# A nanobody against a DUF4157 domain-containing protein

The target was a DUF4157 domain-containing protein from Bacteroidota: MKVKIKEKSLIAKMAAWYMGSKNIAIVFGKTIHLHGVNKNEFMAVEQWVNHELVHVRQYQRYGFFTFLAIYAIESLRKGYYNNRFEVEARIGETTGEKITIH

The starting nanobody (VHH) was: QVQLVESGGGLVQPGGSLRLSCVASGFTYSEEYLRYLGWFRQAPGKEREGLSLIAVENPGYTSYSDSVKGRFTISRDNAKNTVYLQMNSLKPEDTAVYYCVAFRDFFLSWSIYWGQGTQVTVSS

Predicted complex (target, then binder):
């Protein structure tokens, strides 16, 4: 699976501002958007990488707009923590799947 | 806002030991927010290097980089939100600024919080 990492992302900057954070990694399709953290720092944390990779796979499985819609519905019904897509991502943190960065 | 305060750094001879501490404050302890506590370091002229993590919800889960596996041990006092790094068999190559880190998980995203850092110097 190929995943793009974009440093100093405007999307990530806006997300960080909205959430009140100085830095963030956030998944949008097959791109992991970074703000306030560089690629090497992100890649140094296997659990962080693996969590975000699950979200990339979810986008690929359902399609970009469909996934966002069902994610939003799931969040409204179950809340963030019990959202099944976040539960899946947390389980995936301990998998050893490697990524290829281009 | 999460705040991380490190202590325990200093000067030590090769082969010696140090114990670093980090107190994490200013966050909600819900499972939805804080996932891991851990340690990075940055040696002069090098990029920051991840060393160890400990899971907040599952304190039996720990991870280590190959460079420190077997010499460093991460542990946590769950009641006090304090994480420790026991550093044994220290080498001059371990000289660096050591940073406590915390990872927060929220809505398709993760954030990292950095402490101010504490200097560890292993002199020959």

## The site

The nanobody's CDR3 paired its backbone with the target strand from Asn23 to Val27. Binder Leu108 and Trp110 reached into the neighboring helices, while residues 105 to 107 lay beside target Tyr80. CDR1 met target Arg90 and Glu93, and CDR2 and the framework covered the target from Asn40 to Gln47.

Residues are numbered sequentially along each chain, without an antibody scheme. All structures and effects on binding were computed, not measured, and may be mistaken. Each design was made from the current lead and compared with it, beginning with the starting nanobody.

## CDR1 and the CDR3 loop

E32K/Y33N, in CDR1, made the nanobody more likely to bind, by the model. Glu32 had only grazed target Tyr81, and Tyr33 had no stable partner. Lys32 now rested against target Tyr81 and Asn33 against target Tyr80. Covering these adjacent rings may explain the gain, though neither mutation was tested alone. This design became the current lead.

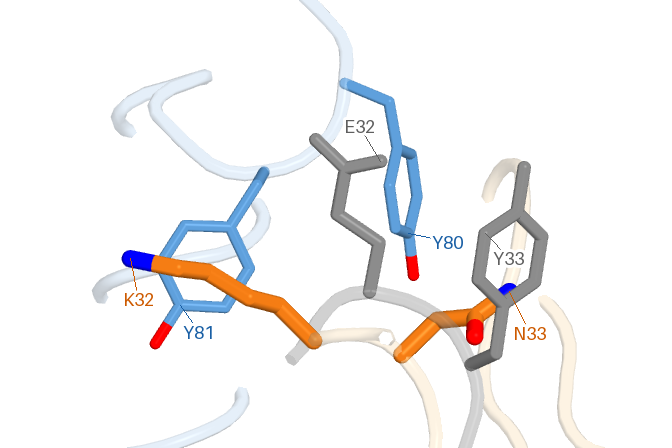
E32K/Y33N beside target Tyr80 and Tyr81, with old side chains in gray, new ones in orange and target residues in blue. The close-ups each come from a single predicted structure, whose polar contacts are dashed; the description keeps to bonds found in a majority of the models.

Y36E/F107M left the design far less likely to bind in the prediction. In CDR1, Tyr36 had packed against target Gln47 and Glu93 and hydrogen-bonded to the latter; Glu36 held neither, perhaps repelled by Glu93. In CDR3, Phe107 had lain against target Tyr71 and Tyr80, whereas Met107 only brushed Ile26 and Tyr71. Binder Tyr61 and Ser63 also lost their hydrogen bonds to target Gln47.

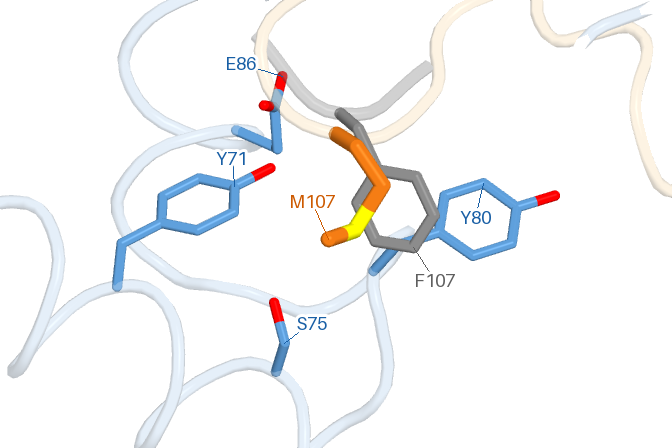
F107M with target Tyr71, Ser75, Tyr80 and Glu86.

With D105M/L108K, both in CDR3, the model judged binding far less likely. Asp105 had touched target His51 and hydrogen-bonded to Tyr80, and Leu108 had sat among target His55, Phe67 and Tyr71. The variant could not be placed reliably, so its contacts were unknown. Burying a charged lysine among those rings was a plausible cause, but was not isolated.

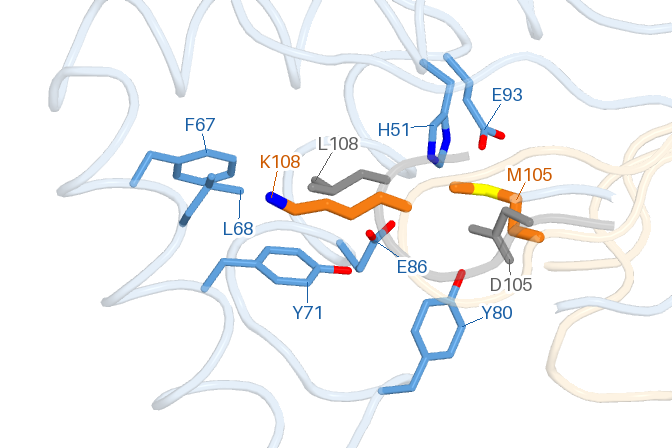
D105M/L108K laid onto the earlier design's pose, with target His51, Phe67, Leu68, Tyr71, Tyr80, Glu86 and Glu93.

D105F/W110M was about as likely to bind as the current lead, by the model, and was not kept. Trp110 had contacted target Gln47, Trp48, His51 and Glu93. Met110 retained only Trp48 and the backbone pairing with target Ala25, while Phe105 packed against target Trp48 and His51. The new ring may have compensated for the lost one.

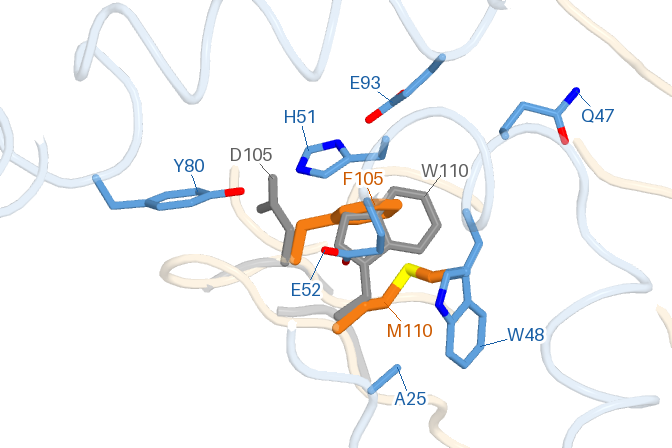
D105F/W110M among target Ala25, Gln47, Trp48, His51, Glu52, Tyr80 and Glu93.

D105Q left the predicted chance of binding essentially unchanged and was set aside. Glutamine removed a negative charge near target Glu86 and Glu93 and hydrogen-bonded to target His51, Tyr80 and Glu86. However, binder Leu108 lost its backbone bonds to target Val27 and Glu86, which may have cancelled any benefit.

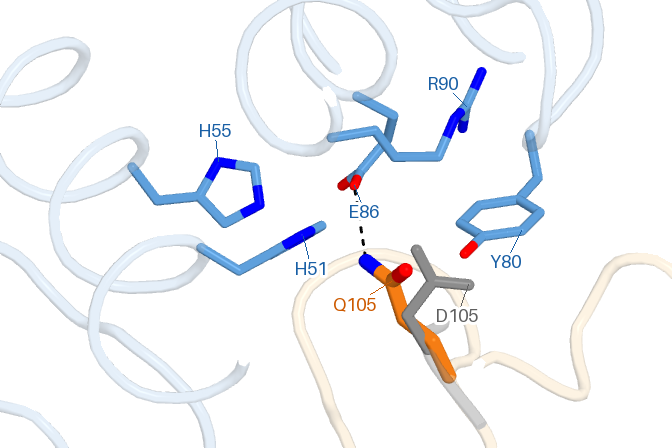
D105Q with target His51, His55, Tyr80, Glu86 and Arg90.

R35K, in CDR1, made binding less likely in the model. Lysine kept the salt bridge to target Glu93 but lost arginine's packing against target Arg90. Backbone bonds from binder Asp105 to target Tyr80 and from binder Trp110 to target Glu52 also disappeared. Flat guanidinium groups can stack despite their like charges, so arginine's shape may have mattered here.

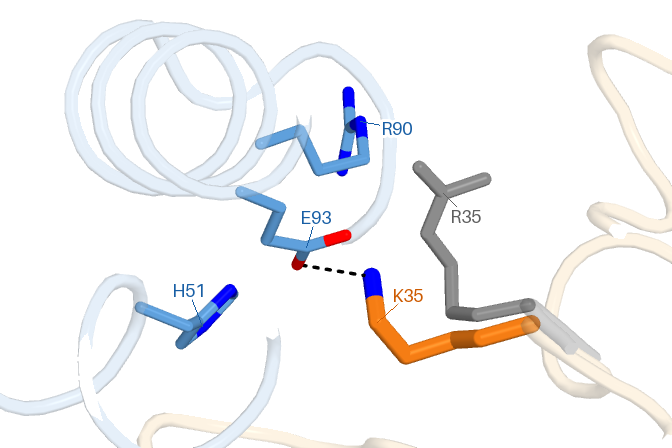
R35K near target His51, Arg90 and Glu93.

## The pocket around binder Leu108

L108H gave a design that the model found less likely to bind. Leucine had combined packing against target His55, Phe67 and Tyr71 with a backbone-to-backbone bond to Val27. Histidine reached target Ile26 and still hydrogen-bonded to Val27, but lost Phe67 and the backbone pairing. A polar ring probably suited this largely hydrophobic pocket less well.

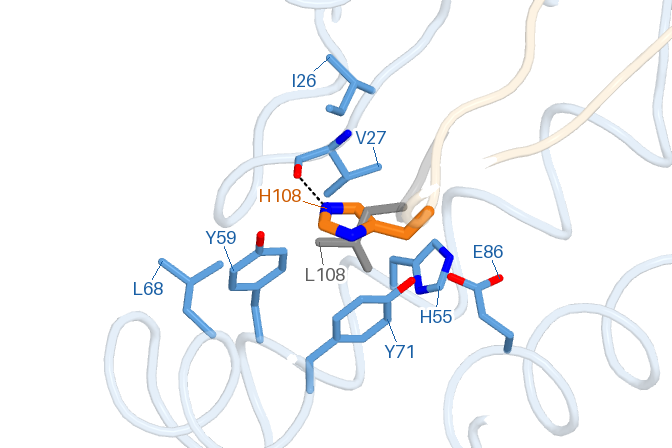
L108H with target Ile26, Val27, His55, Tyr59, Leu68, Tyr71 and Glu86.

L108Y lowered the modelled likelihood of binding. Tyrosine packed against target Ile26, Val27 and Tyr71 and hydrogen-bonded to Tyr59 and the Val27 backbone. It gave up target His55 and Phe67, along with leucine's backbone bonds. The larger ring may have shifted the loop at a cost its new contacts could not repay.

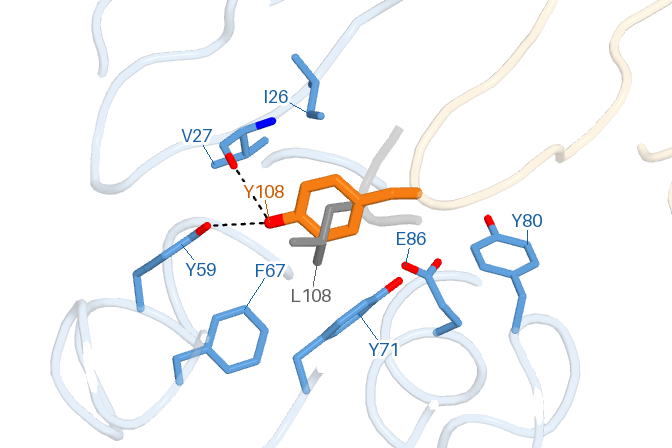
L108Y with target Ile26, Val27, Tyr59, Phe67, Tyr71, Tyr80 and Glu86.

After L108I, the nanobody was less likely to bind, by the model. Isoleucine kept target His55 and Tyr71 but lost Phe67 and the backbone bonds to Val27 and Glu86. Since it differs from leucine only in where it branches, the pocket appeared to select for shape as well as hydrophobicity. Leu108 stayed.

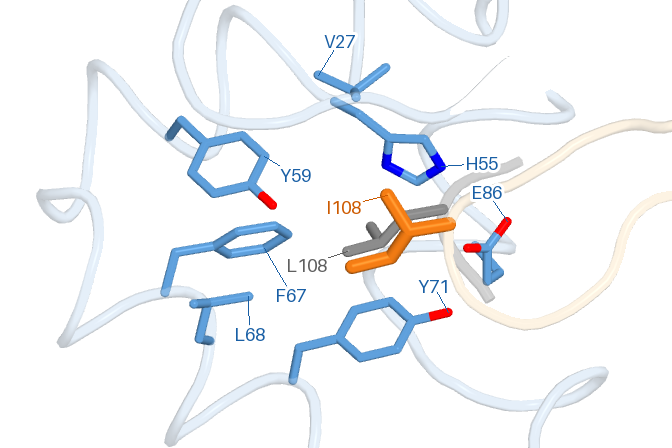
L108I with target Val27, His55, Tyr59, Phe67, Leu68, Tyr71 and Glu86.

## Either side of the pocket

Y36H/S109R was predicted to be less likely to bind. In CDR1, His36 kept the hydrogen bond to target Glu93 but no longer packed against it. In CDR3, Ser109 had lain against target Ile24 and Ile26; Arg109 traded Ile26 for Met19, and binder Leu108 lost its pairing with target Val27. A long, charged side chain may have fitted that nonpolar surface poorly, though either mutation could have been responsible.

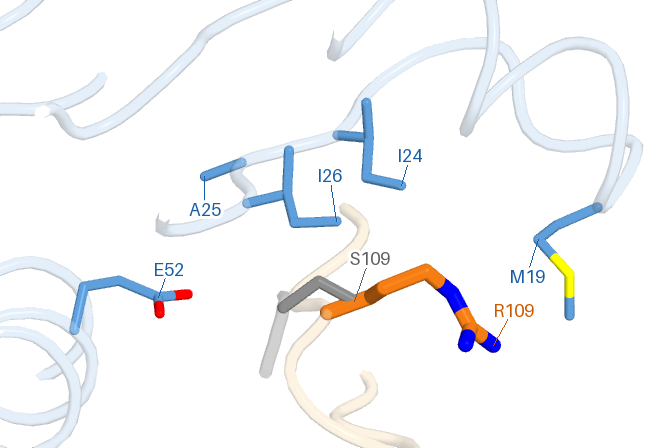
S109R beside target Met19, Ile24, Ala25, Ile26 and Glu52.

R104K made binding neither more nor less likely in the model, and was not adopted. Neither residue at this CDR3 position touched the target consistently. Losses elsewhere, including the salt bridge from binder Arg48 to target Glu41, carried no evident cost.

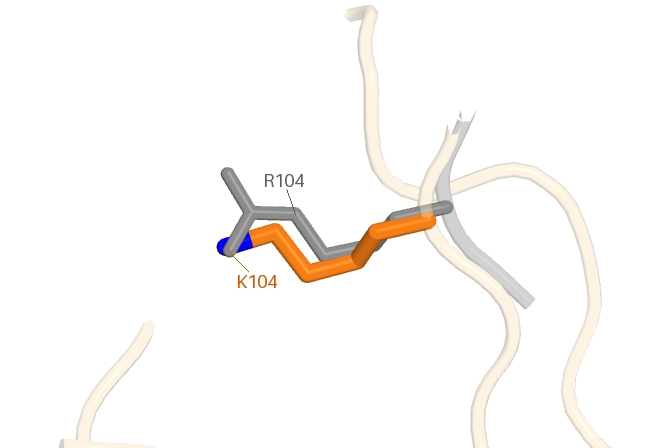
R104K, with no target residue close enough to be drawn.

For D105E/F107L, binding was computed to be less likely. Glu105 gained a salt bridge to target Arg90 and a hydrogen bond to His51, but remained near the acidic Glu86 and Glu93. Leu107 only skimmed target Tyr71 and Tyr80, where phenylalanine had packed. Losing the ring may have outweighed the new polar contacts, although the pair could not establish that.

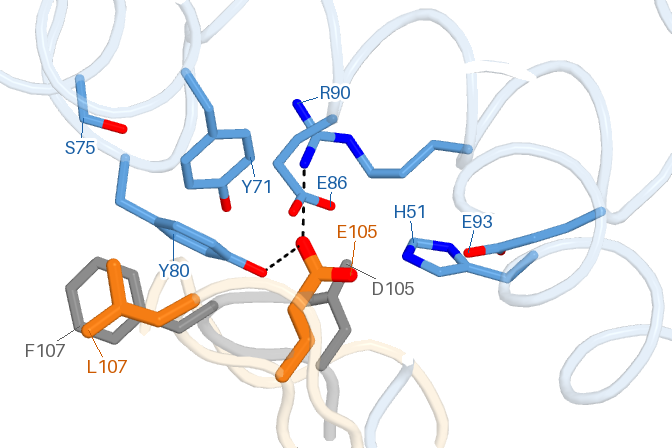
D105E/F107L with target His51, Tyr71, Ser75, Tyr80, Glu86, Arg90 and Glu93.

S109V/W110H came out less likely to bind, by the model. Val109 added target Met19 to serine's contacts. His110 stayed against target Trp48 and His51 and hydrogen-bonded to Glu52, but fell short of Gln47 and Glu93. Binder Leu108 also lost backbone bonds to target Val27 and Glu86, suggesting that the pair disturbed the adjoining backbone.

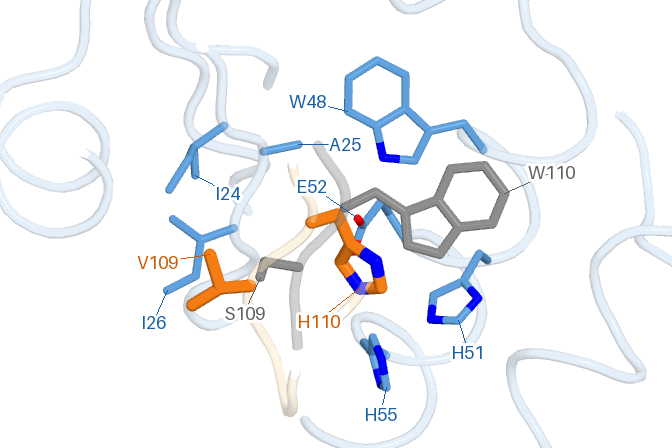
S109V/W110H with target Ile24, Ala25, Ile26, Trp48, His51, Glu52 and His55.

## The CDR3 loop beside target Tyr80

D105W made the design less likely to bind in the prediction. Tryptophan packed against target His51, Tyr80 and Glu86 but lacked aspartate's hydrogen bonds to Tyr80. Binder Trp110 lost its contact with target Gln47 and its backbone bond to Glu52, so the two bulky rings may have competed for room.

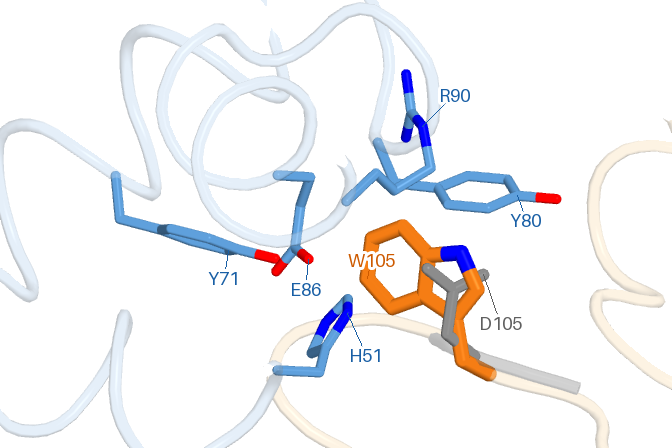
D105W among target His51, Tyr71, Tyr80, Glu86 and Arg90.

With L37M/D105G, the model found the nanobody more likely to bind, and both mutations entered the current lead. CDR1 position 37 had no lasting target contact before or after. Gly105 only grazed target Tyr80, and binder Phe106 left that ring, while binder Phe107 gained packing against target Gly79 and binder Ile112 against target Asn23. Removing a charge near target Glu86 and Glu93, or freeing the backbone, may have helped. An indirect effect of Met37 was also possible.

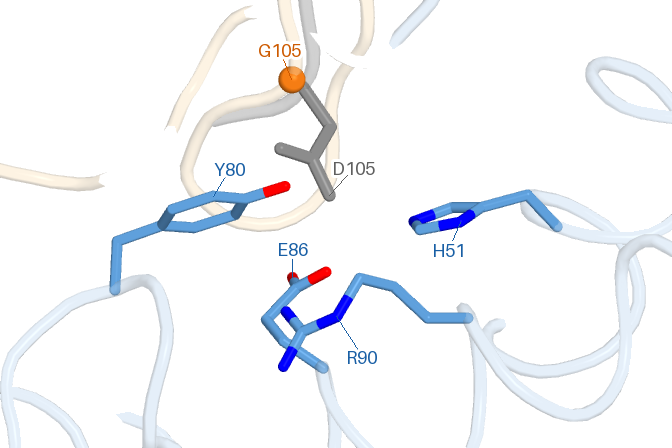
D105G with target His51, Tyr80, Glu86 and Arg90.

F106G raised the modelled likelihood of binding and was carried forward. Phe106 had packed against target Met19, whereas glycine made only glancing contact with target Tyr71, Tyr80 and Glu86. Binder Ile112 gained a backbone pairing with target Asn23, but other contacts went, including the salt bridge from binder Arg35 to target Glu93. The contacts alone did not explain the gain; glycine may have let the loop turn with less strain.

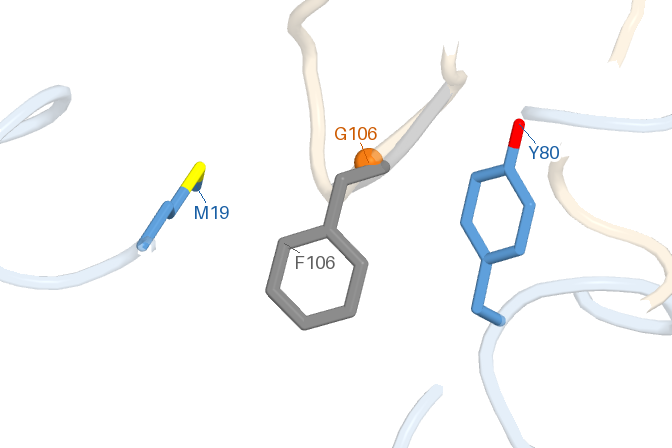
F106G beside target Met19 and Tyr80.

## The helical surface at target Trp48 and Tyr71

W110N left the nanobody far less likely to bind, by the model. Asparagine preserved the backbone bonds to target Ala25 and Glu52, still touched Trp48 and added a side-chain bond to Glu52. It lost the packing against target Gln47, His51 and Glu93. With the backbone bonds intact, the drop pointed to the value of tryptophan's broad surface.

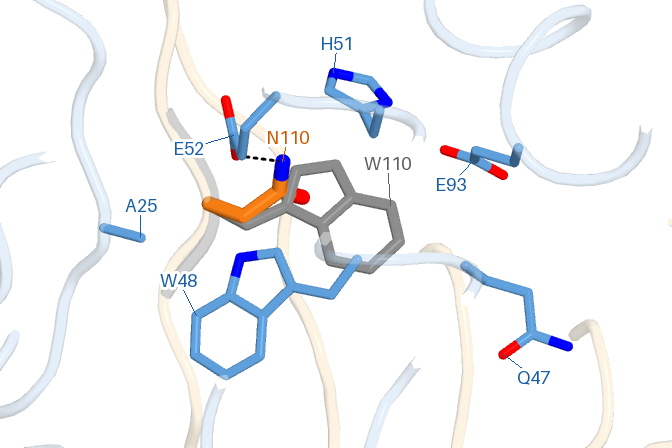
W110N with target Ala25, Gln47, Trp48, His51, Glu52 and Glu93.

Y61L/I112S made predicted binding far less likely. In CDR2, Tyr61 had hydrogen-bonded to target Gln47 and packed against it and Thr94; Leu61 scarcely reached Thr94. In CDR3, Ser112 kept isoleucine's backbone bonds to target Asn23 and its contact with Trp48, but no longer packed against Asn23. Binder Ser111 also lost its bond to target Ser21. Either smaller side chain could have contributed.

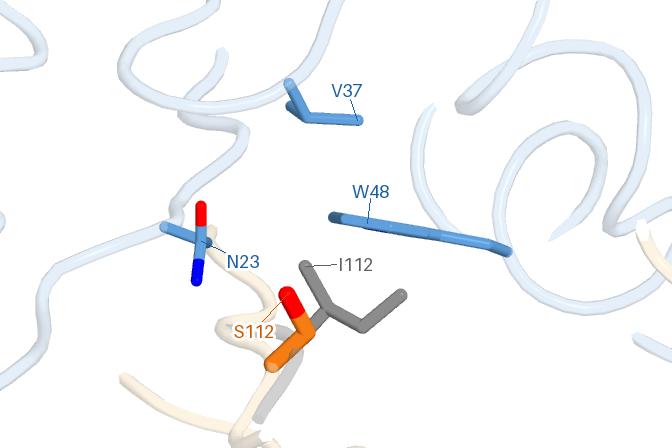
I112S near target Asn23, Val37 and Trp48.

G106W/F107V was less likely to bind than the current lead, according to the model. Trp106 reached target Met19 and made a backbone bond to Tyr80. Val107 kept only target Tyr71, where phenylalanine had also covered Ser75 and Tyr80, and binder Ile112 lost its backbone pairing with target Asn23. Restored bulk at 106, the missing ring at 107, or both may have been the cause.

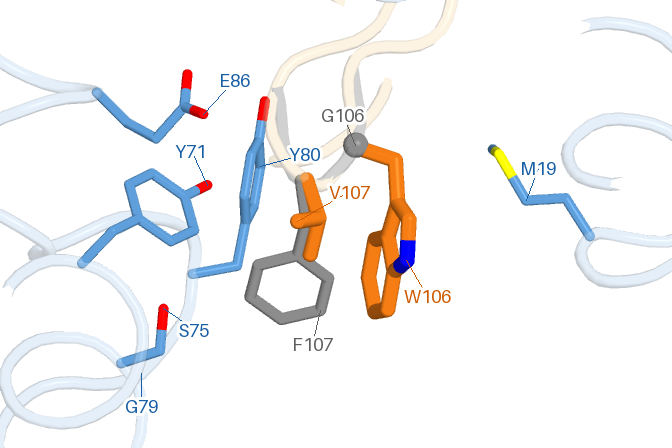
G106W/F107V with target Met19, Tyr71, Ser75, Gly79, Tyr80 and Glu86.

## The whole interface

The best design carried E32K/Y33N/L37M/D105G/F106G and was far more likely to bind than the starting nanobody, by the model. Its interface was predicted with confidence.

Its sequence was: QVQLVESGGGLVQPGGSLRLSCVASGFTYSEKNLRYMGWFRQAPGKEREGLSLIAVENPGYTSYSDSVKGRFTISRDNAKNTVYLQMNSLKPEDTAVYYCVAFRGGFLSWSIYWGQGTQVTVSS

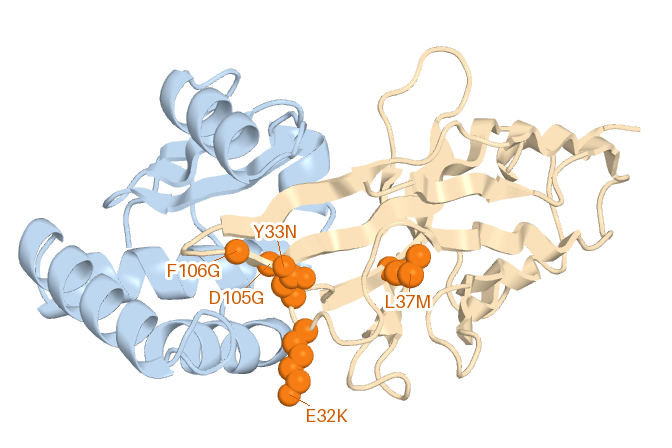
The final complex, with the target in pale blue, the binder in pale orange and side chains that differ from the start as orange spheres.

The predictions favored a CDR3 that paired its backbone with target Asn23, Ala25 and Val27 and anchored itself through Leu108 and Trp110. Leucine outperformed histidine, tyrosine and even isoleucine in the pocket at target His55, Phe67 and Tyr71. Position 110 favored a large hydrophobic ring against target Trp48 and His51, though methionine was tolerated alongside Phe105. Designs that kept Phe107 and the small Ser109 also fared better, but those positions were changed only in pairs.

Around that core, the model favored binder Arg35 against target Arg90, and Lys32 with Asn33 over target Tyr81 and Tyr80. Paired mutations suggested keeping binder Tyr36 and Tyr61, which supplied both packing and hydrogen bonds around target Gln47 and Glu93. Glycine was preferred at binder position 106 and, together with Met37, at 105.

The predictions argued against tryptophan at 105, a small polar residue at 110 and every replacement tried at 108. More generally, they disfavored buying a new hydrogen bond or salt bridge at the expense of aromatic packing or strand pairing.